# Designing a nanobody against stage II sporulation protein E

The target is stage II sporulation protein E from Chloroflexota, possibly just one domain of it. The binding site spans several β-strands and a neighboring helix, and the binder is a nanobody of 125 residues. All structures and binding effects described here are computed, and none has been tested in the lab.

Target sequence: MAALRHGIAHRPKRGEQVSGDAYVIAEADGAVTIGLVDGLGSGEAAAEASRRAVRCITLNSTADLRELVTRCHEELRGTRGAVMALLRINPKAETVSFVGVGNIGIYAWSAEPIRPVSRGGIVGHYRLPALREFTYHYTPGDLFVLYSDGVADGLIADKDLPALGRIDPQAMADIIAQRYGVEHDDVTVITVC

Starting nanobody: QVQLVESGGGSVQAGGSLRLSCAASGNTIEDHTIGWFRQGPGKEREGVASISTLTGRTYYTDSVKGRFTISQDNAKNTIYLQMNSLKPEDTAMYFCAGALSVVLLQILEGDFDYWGRGTQVTVSS

A model of the two together, with the target as the first chain:
């Protein structure tokens, strides 16, 4: 089975020492779970929320994606809360699954259409919306990007990115952050192929 | 802010062993991925091994599998790299690095937020 590769570009907004974003890429039971978490607010308070979520995801990485979000919801009580997206790729089962809450961007350059949607809401606050797990057929070579709201959606139209990302996911993540990231917000880009 | 300080470097003949240490100070390294990287003469810095301080799971680049072992102490403030069966091609400046998030697939320089200053390892034939 060919190993998945990834790239990460991650930096705090100008003027902050710590990003309010956090991420995890964890392998368990032949599947890879990718999480991108954007803690609400800025600085240390946002970082606390996002770090708690990543800890929860890491410790429970074999749980169903909806269960992961539900567990994060409980773990984030008392924090500023967060938005998040979880993507799970199982190459052996030929599946990719997604659950999202809030405005984390996701896009795929894939053999078959993969266009998941997130539910509105804040993990850790109020009541979670009814979560929807989307599952699609995964084809080796499918390329995914997850990005925080500090990254402009214009990256989707950049026709040079898919070819680069299939060769060098790290270079793709770096270019996305450079071209489409904004300085007044935390930036996180995760590429997976 | 976490500060990472490497120690344990030195010179050794091929076939020998060294144990590198990476001591963390300032804040704890809970919920981190800690990695060792190396940069040989005229080469780019490459990942060697990593460990999750949260789960204890380890990863190794292929060229060191079976020869190097990464581990952490009980207090999770020191990360060790035991290097056995050393070869001249292992000669490099070795850096300890930390990532605030858990990264388990690969040992990529861009994933790491904190860097030590390095410790030299020289393996003579």
């Amino acid at each position: 089975m060919a190993a998945l590769r990834h790239g990460i570009a991650h930096r705090p907004k100008r003027g902050e020492q710590v990003s309010g974003d956090a991420y995890v890429i964890a392998e368990a039971d032949g599947a890879v779970t990718i999480g991108l978490v954007d803690g609400l607010g800025s600085g240390e308070a946002a970082a606390e929320a996002s770090r708690r979520a990543v800890r929860c995801i890491t410790l429970n990485s074999t749980a169903d994606l909806r269960e992961l979000v539900t567990r994060c919801h409980e773990e984030l009580r008392g924090t500023r809360g967060a938005v998040m997206a979880l993507l799970r790729i199982n190459p052996k089962a030929e599946t990719v699954s997604f659950v999202g809450v809030g405005n984390i961007g996701i896009y795929a350059w894939s053999a078959e259409p993969i266009r998941p949607v997130s539910r509105g809401g804040i993990v850790g606050h109020y009541r979670l919306p009814a979560l929807r797990e989307f599952t699609y057929h995964y084809t080796p070579g499918d390329l995914f990007v997850l990005y925080s709201d500090g990254v402009a959606d214009g990256l989707i139209a950049d026709k040079d990115l898919p070819a680069l990302g299939r060769i060098d996911p790290q270079a793709m993540a770096d270019i996305i952050a450079q071209r489409y990231g904004v300085e007044h917000d935390d930036v996180t880009v995760i590429t997976v192929c | 802010q976490v500060q990472l300080v490497e120690s344990g470097g030195g010179s050794v003949q091929a076939g020998g062993s060294l144990r590198l240490s990476c001591a963390a100070s300032g804040n704890t390294i809970e919920d981190h991925t800690i990695g060792w990287f190396r940069q040989g003469p005229g080469k780019e810095r490459e990942g060697v091994a990593s460990i999750s301080t949260l789960t204890g799971r380890t990863y190794y680049t292929d060229s060191v599998k079976g020869r190097f072992t990464i581990s952490q102490d009980n207090a999770k403030n020191t990360i060790y790299l035991q290097m056995n069966s050393l070869k001249p091609e292992d000669t490099a400046m070795y850096f300890c690095a930390g990532a605030l998030s858990v990264v388990l697939l690969q040992i990529l320089e861009g994933d790491f937020d904190y860097w030590g200053r390095g410790t030299q390892v020289t393996v003579s034939s």

Residues are numbered sequentially along each chain, not by an antibody scheme. The nanobody's CDR3 loop pairs with the target strand carrying Y23 and I25 and reaches over to the target's H6. CDR1 and CDR2 face the target helix around R55 and T58.

Each variant adds mutations to the reference, meaning the best design so far. Mutations are always in the nanobody.

## The strand around Y23 and its surroundings

What do S101F and V102F do in CDR3? The modelled interface improves, and this variant becomes the reference. F101 gives up serine's hydrogen bond to the backbone of target Y23, but lies against the target's H10 and A22 as well as Y23. F102 keeps valine's contacts with target V24 and T58 and its backbone bond to I25. Broader nonpolar coverage may explain the gain, though neither mutation is tested alone.

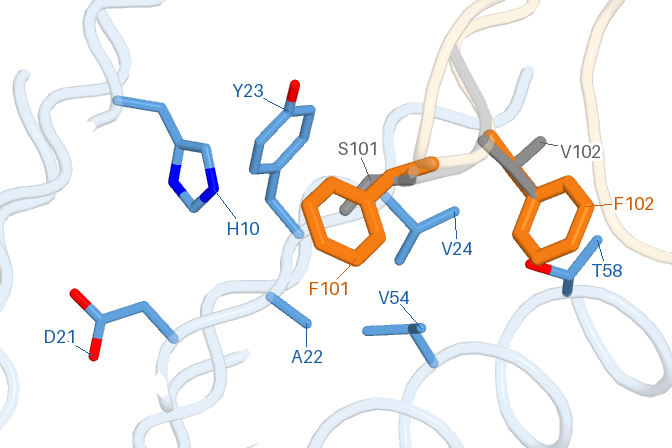
S101F and V102F near target H10, Y23 and T58, with old side chains in gray, new ones in orange and target residues in blue. In every panel, a dashed line is a polar contact in that particular model; the description keeps to bonds found in a majority of the models.

How do D31E in CDR1 and A99D in CDR3 fare? The predicted effect is strongly negative, with no reliable binding pose. In the reference, D31 forms a salt bridge with target R55, while A99 has no steady target contact. A new charge at 99 could disturb the loop itself.

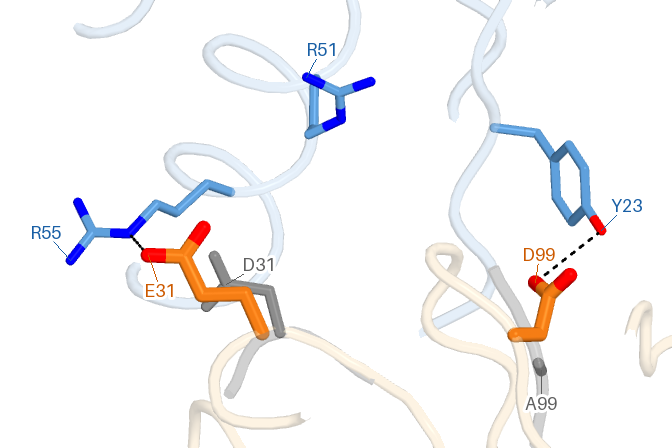
D31E and A99D with target Y23, R51 and R55.

What about R57K in CDR2 with F101V? Predicted binding is essentially unchanged, so the reference stays. Lysine preserves arginine's hydrogen bond to the backbone of target E27. Valine retains only target Y23 among phenylalanine's partners, suggesting that a ring at 101 is not essential.

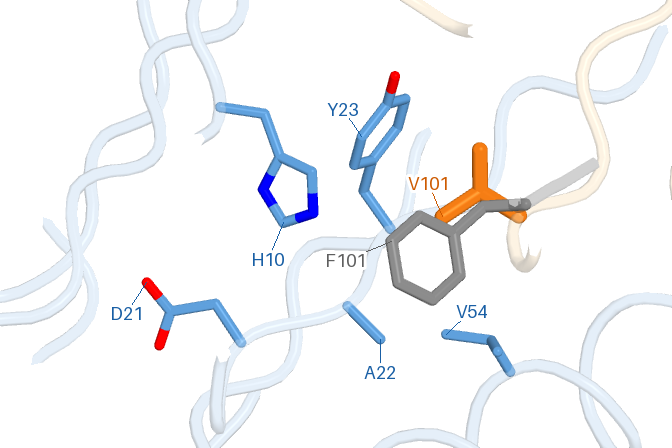
F101V beside target H10, A22 and Y23.

And R57L with F101W? The modelled interface deteriorates sharply, and the nanobody has no dependable placement. Leucine's side chain cannot donate a hydrogen bond to target E27, and tryptophan may be too large for the space by target Y23.

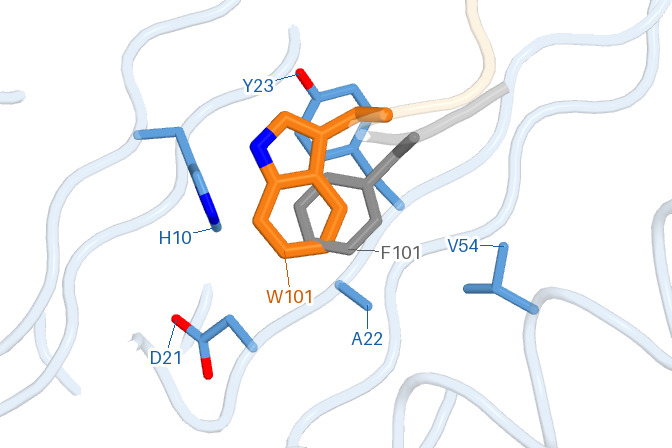
F101W beside target H10, A22 and Y23.

## The H6 patch and the helix face

What happens with T55M in CDR2 and L105Y in CDR3? The pair is predicted to impair binding severely, leaving the pose uncertain. The nanobody's T55 only grazes target T58 and L59, whereas L105 nestles among target L4, H6, I25 and V32. That largely nonpolar patch may not accommodate a rigid ring with a hydroxyl.

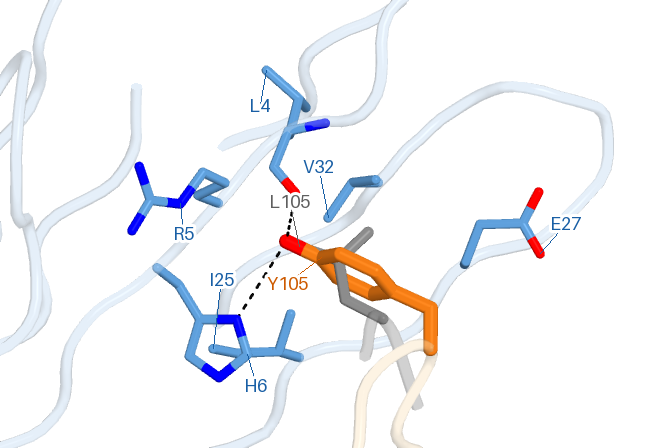
L105Y among target L4, H6, I25 and V32.

How does L54F in CDR2 do alongside F101H? The predicted effect is heavily negative, and no convincing complex emerges. The nanobody's L54 normally rests on the target helix at R55, T58 and L59. A ring might fit poorly there, while histidine makes position 101 more polar.

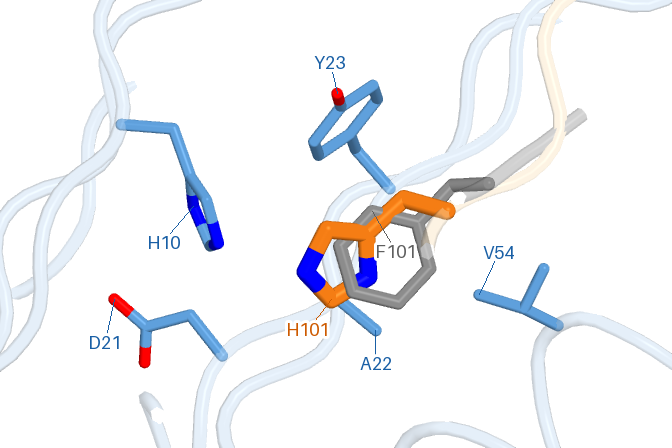
F101H near target H10, A22 and Y23.

What follows from V103T and Q106L in CDR3? The modelled interface deteriorates badly and loses its defined pose. Threonine puts a hydroxyl where valine touches target H6, Y23 and I25. Leucine removes the amide that bonds to the backbone of target L4. Either mismatch could be responsible.

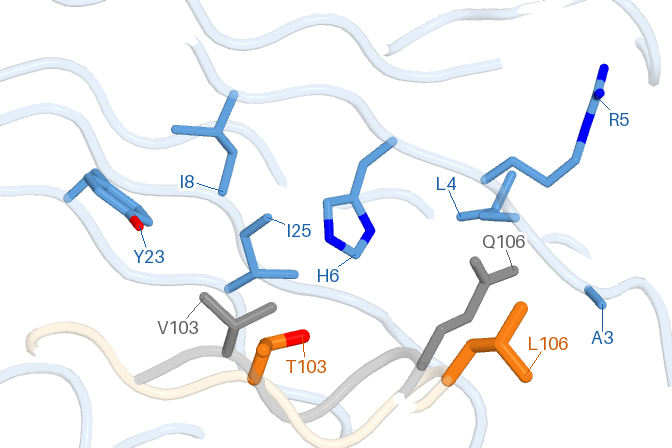
V103T and Q106L with target L4, H6, Y23 and I25.

What about A99N and F101G, also in CDR3? They are predicted to impair binding greatly, with no trustworthy pose. Glycine removes the side chain covering target H10, A22 and Y23, and may loosen the loop. Asparagine adds bulk at a position with no steady target contact.

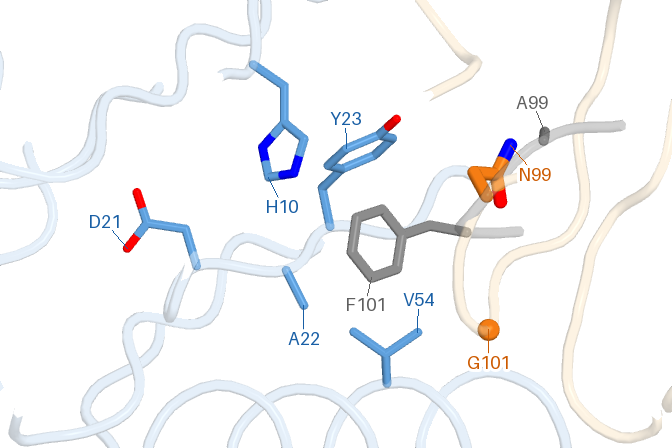
A99N and F101G near target H10, A22 and Y23.

How do two tyrosines, D31Y and L54Y, fare? The predicted effect is strongly negative, and the docking becomes unreliable. Y31 lacks the charge for a salt bridge with target R55, and Y54 replaces a compact leucine with a ring that may crowd the same helix.

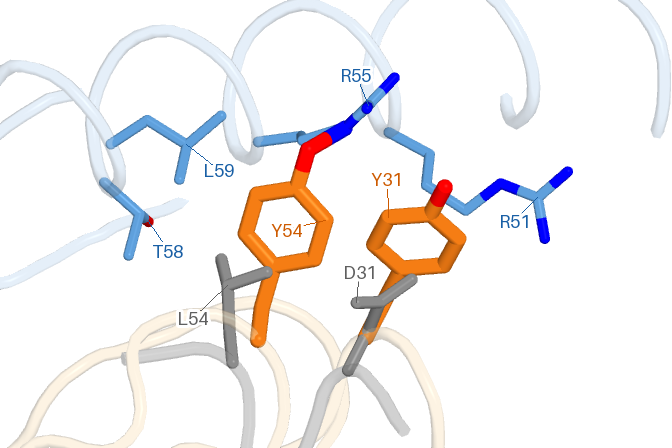
D31Y and L54Y with target R51, R55, T58 and L59.

And F101L with L105R? The modelled interface deteriorates drastically, leaving no credible pose. Since valine is tolerated at 101, arginine is the likelier cause: it brings a charge to the position that faces the target's nonpolar I25 and V32.

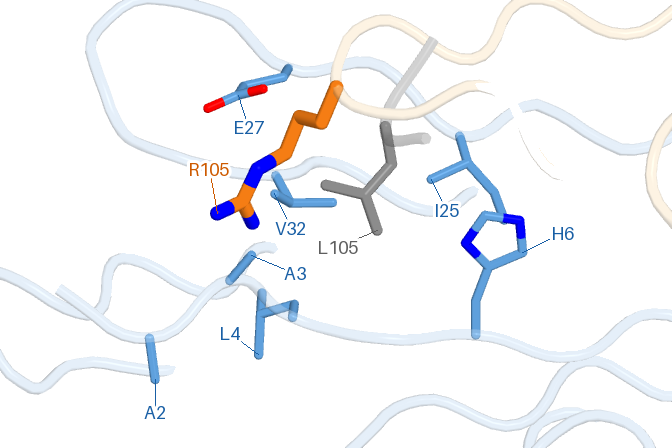
L105R, overlaid on the reference's pose, near target H6, I25 and V32.

## The later CDR3 residues and H6

What do Q106S and D111N do? The predicted effect is negative. The shorter serine loses glutamine's bond to the backbone of target L4. N111 gives up aspartate's hydrogen bond and close contact with target H6, and merely brushes target I8 and Q170. The nanobody's V103 also leaves target Y23. These lost contacts plausibly add up.

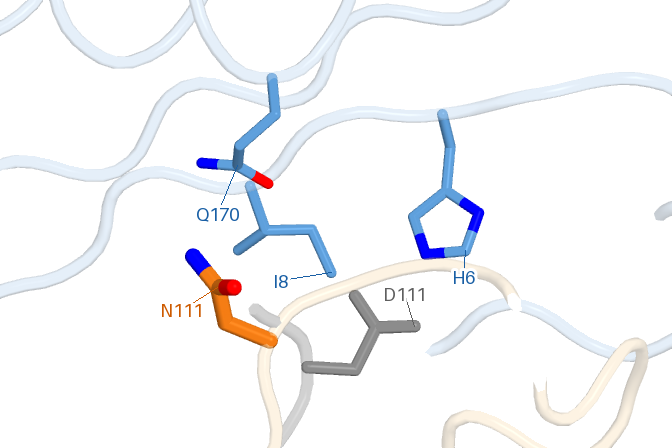
D111N with target H6, I8 and Q170.

What about L105M and L108N? The modelled interface improves greatly, and this variant becomes the reference. M105 keeps leucine's contacts with target H6, I25 and V32, though not L4. Where L108 simply leans on target H6, N108 hydrogen-bonds to both its side chain and its backbone.

Elsewhere, F102 and D111 gain backbone hydrogen bonds with target Y23, and L104 reaches target T58. V103 loses its contact with target Y23, and Q106 its bond to target L4. A better-seated loop is a reasonable explanation, but the credit belongs to the pair.

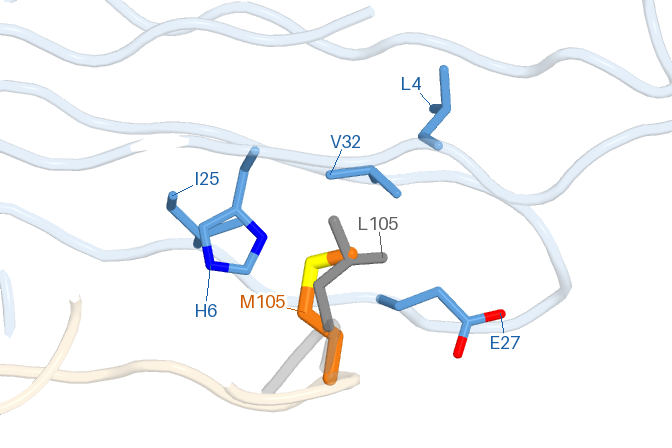
L105M among target L4, H6, I25 and V32.

## R55, H10 and the strand between them

How do D31E and, in CDR3, D113A fare? They are predicted to impair binding. E31 keeps the salt bridge with target R55, but alanine cannot make aspartate's hydrogen bond to target H10. F102 also loses its backbone bond to target Y23, and L104 slips off target A26 and T58, suggesting a less snug CDR3.

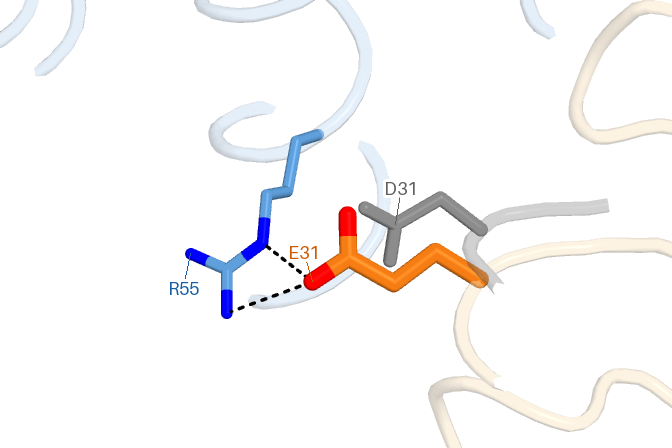
D31E beside target R55.

What happens when D31E comes with S52N in CDR2? The modelled interface deteriorates steeply. E31 holds target R55 and adds a backbone hydrogen bond to target R51, while N52, replacing a serine with no steady contact, just skims target T58. However, F102 loses target V24 and its backbone bond to Y23, and L104 loses its backbone bond to target E27. The weakened strand pairing probably outweighs the local gains.

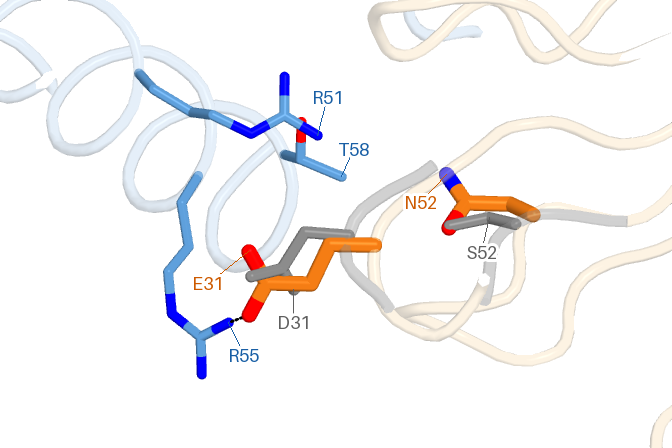
D31E and S52N with target R51, R55 and T58.

What about L54H and R57T in CDR2? The predicted effect is strongly negative, with the pose left unresolved. Histidine puts a polar ring where leucine meets target R55, T58 and L59. Threonine is probably too short to reach the backbone of target E27 as arginine does.

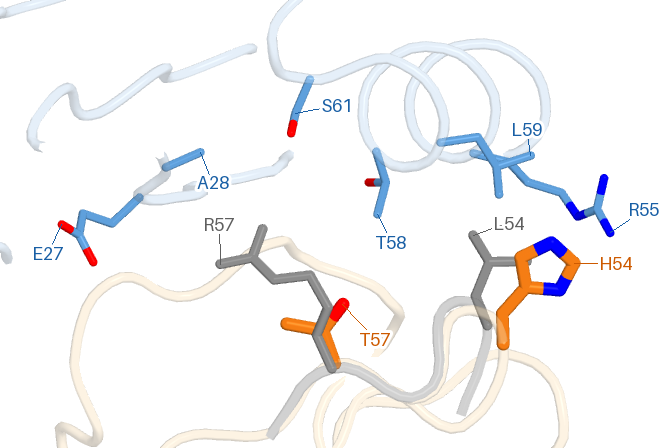
L54H and R57T, overlaid on the reference's pose, near target E27, R55, T58 and L59.

And F101V with L104F? The pair is predicted to impair binding severely, and no reliable pose remains. L104 bonds through its backbone to target I25 and E27 while touching target A26 and T58, so extra bulk could disrupt the pairing. F101V was tolerated in an earlier reference, which makes L104F the stronger suspect.

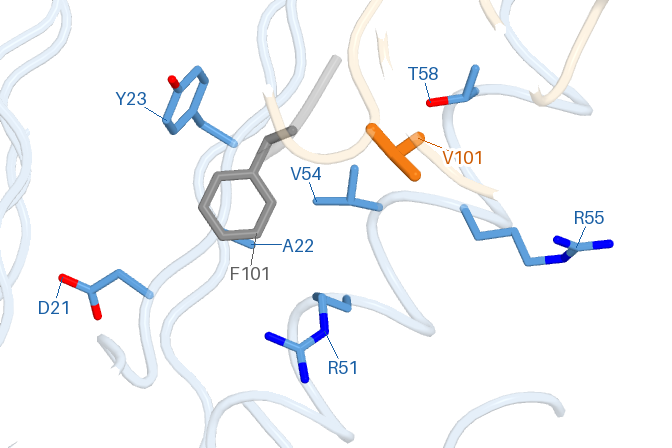
F101V near target A22, Y23 and V54.

What do F101Y and D113E do? The modelled interface deteriorates sharply. Tyrosine keeps phenylalanine's contacts and adds a hydrogen bond to the backbone of target D21. The longer E113, however, loses aspartate's bond to target H10 and scarcely reaches that residue, and L104 leaves target T58. These losses may contribute, but do not clearly explain so large a drop.

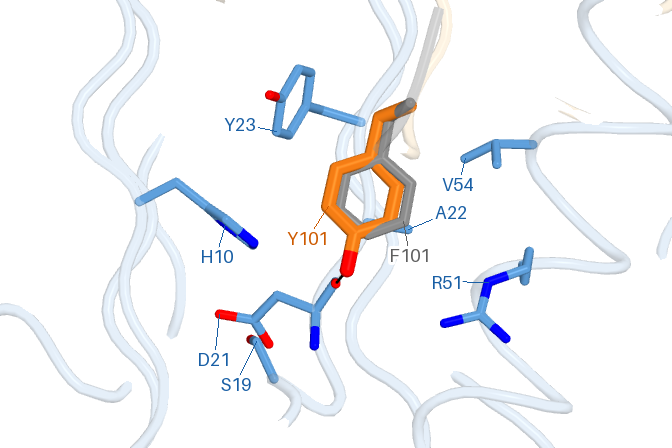
F101Y with target H10, D21, A22 and Y23.

How do D31E and R57K fare together? The predicted effect is strongly negative. The salt bridge to target R55 and the bond to target E27 both survive, and only D111's backbone bond to target Y23 disappears. The contacts leave the size of the effect unexplained, although every variant containing D31E does worse than its reference.

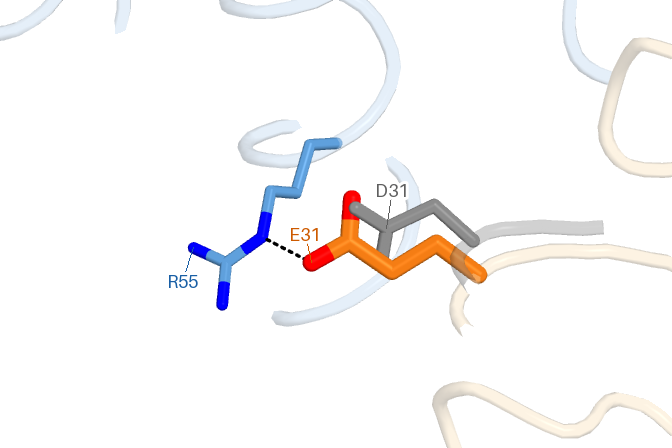
D31E with target R55.

## What this target wants from a binder

The best design carries S101F, V102F, L105M and L108N. It is predicted to bind much better than the starting nanobody, and its modelled interface has moderate confidence.

Final nanobody: QVQLVESGGGSVQAGGSLRLSCAASGNTIEDHTIGWFRQGPGKEREGVASISTLTGRTYYTDSVKGRFTISQDNAKNTIYLQMNSLKPEDTAMYFCAGALFFVLMQINEGDFDYWGRGTQVTVSS

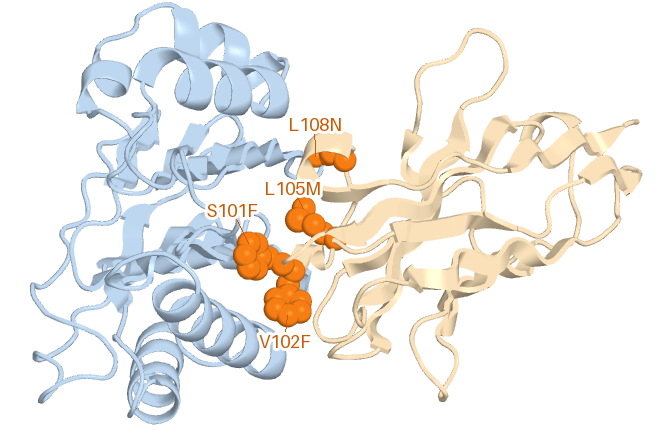
The final complex, with the target in pale blue, the nanobody in pale orange and side chains that differ from the start as orange spheres.

The predictions favor a CDR3 that pairs with the target's backbone at Y23, I25 and E27, through nanobody positions 102 and 104. Around that pairing they favor nonpolar side chains: phenylalanine at 102, leucine at 104 and a flexible methionine at 105. Phenylalanine suits 101, although valine can be tolerated.

The target's histidines appear to prefer short polar partners, with N108 and D111 at H6, and D113 at H10. On the helix, the models favor nanobody D31 opposite target R55, and nanobody L54 against target T58 and L59. A long hydrogen-bond donor at 57, such as arginine, reaches the backbone of target E27.

Because mutations come in pairs, the warnings are tentative. The predictions argue against rings at 54 and 104, tyrosine or arginine at 105, larger polar residues at 99, and lengthening the aspartate at 31 or 113. They also caution against any mutation that adds a local contact at the expense of CDR3's pairing with the target strand.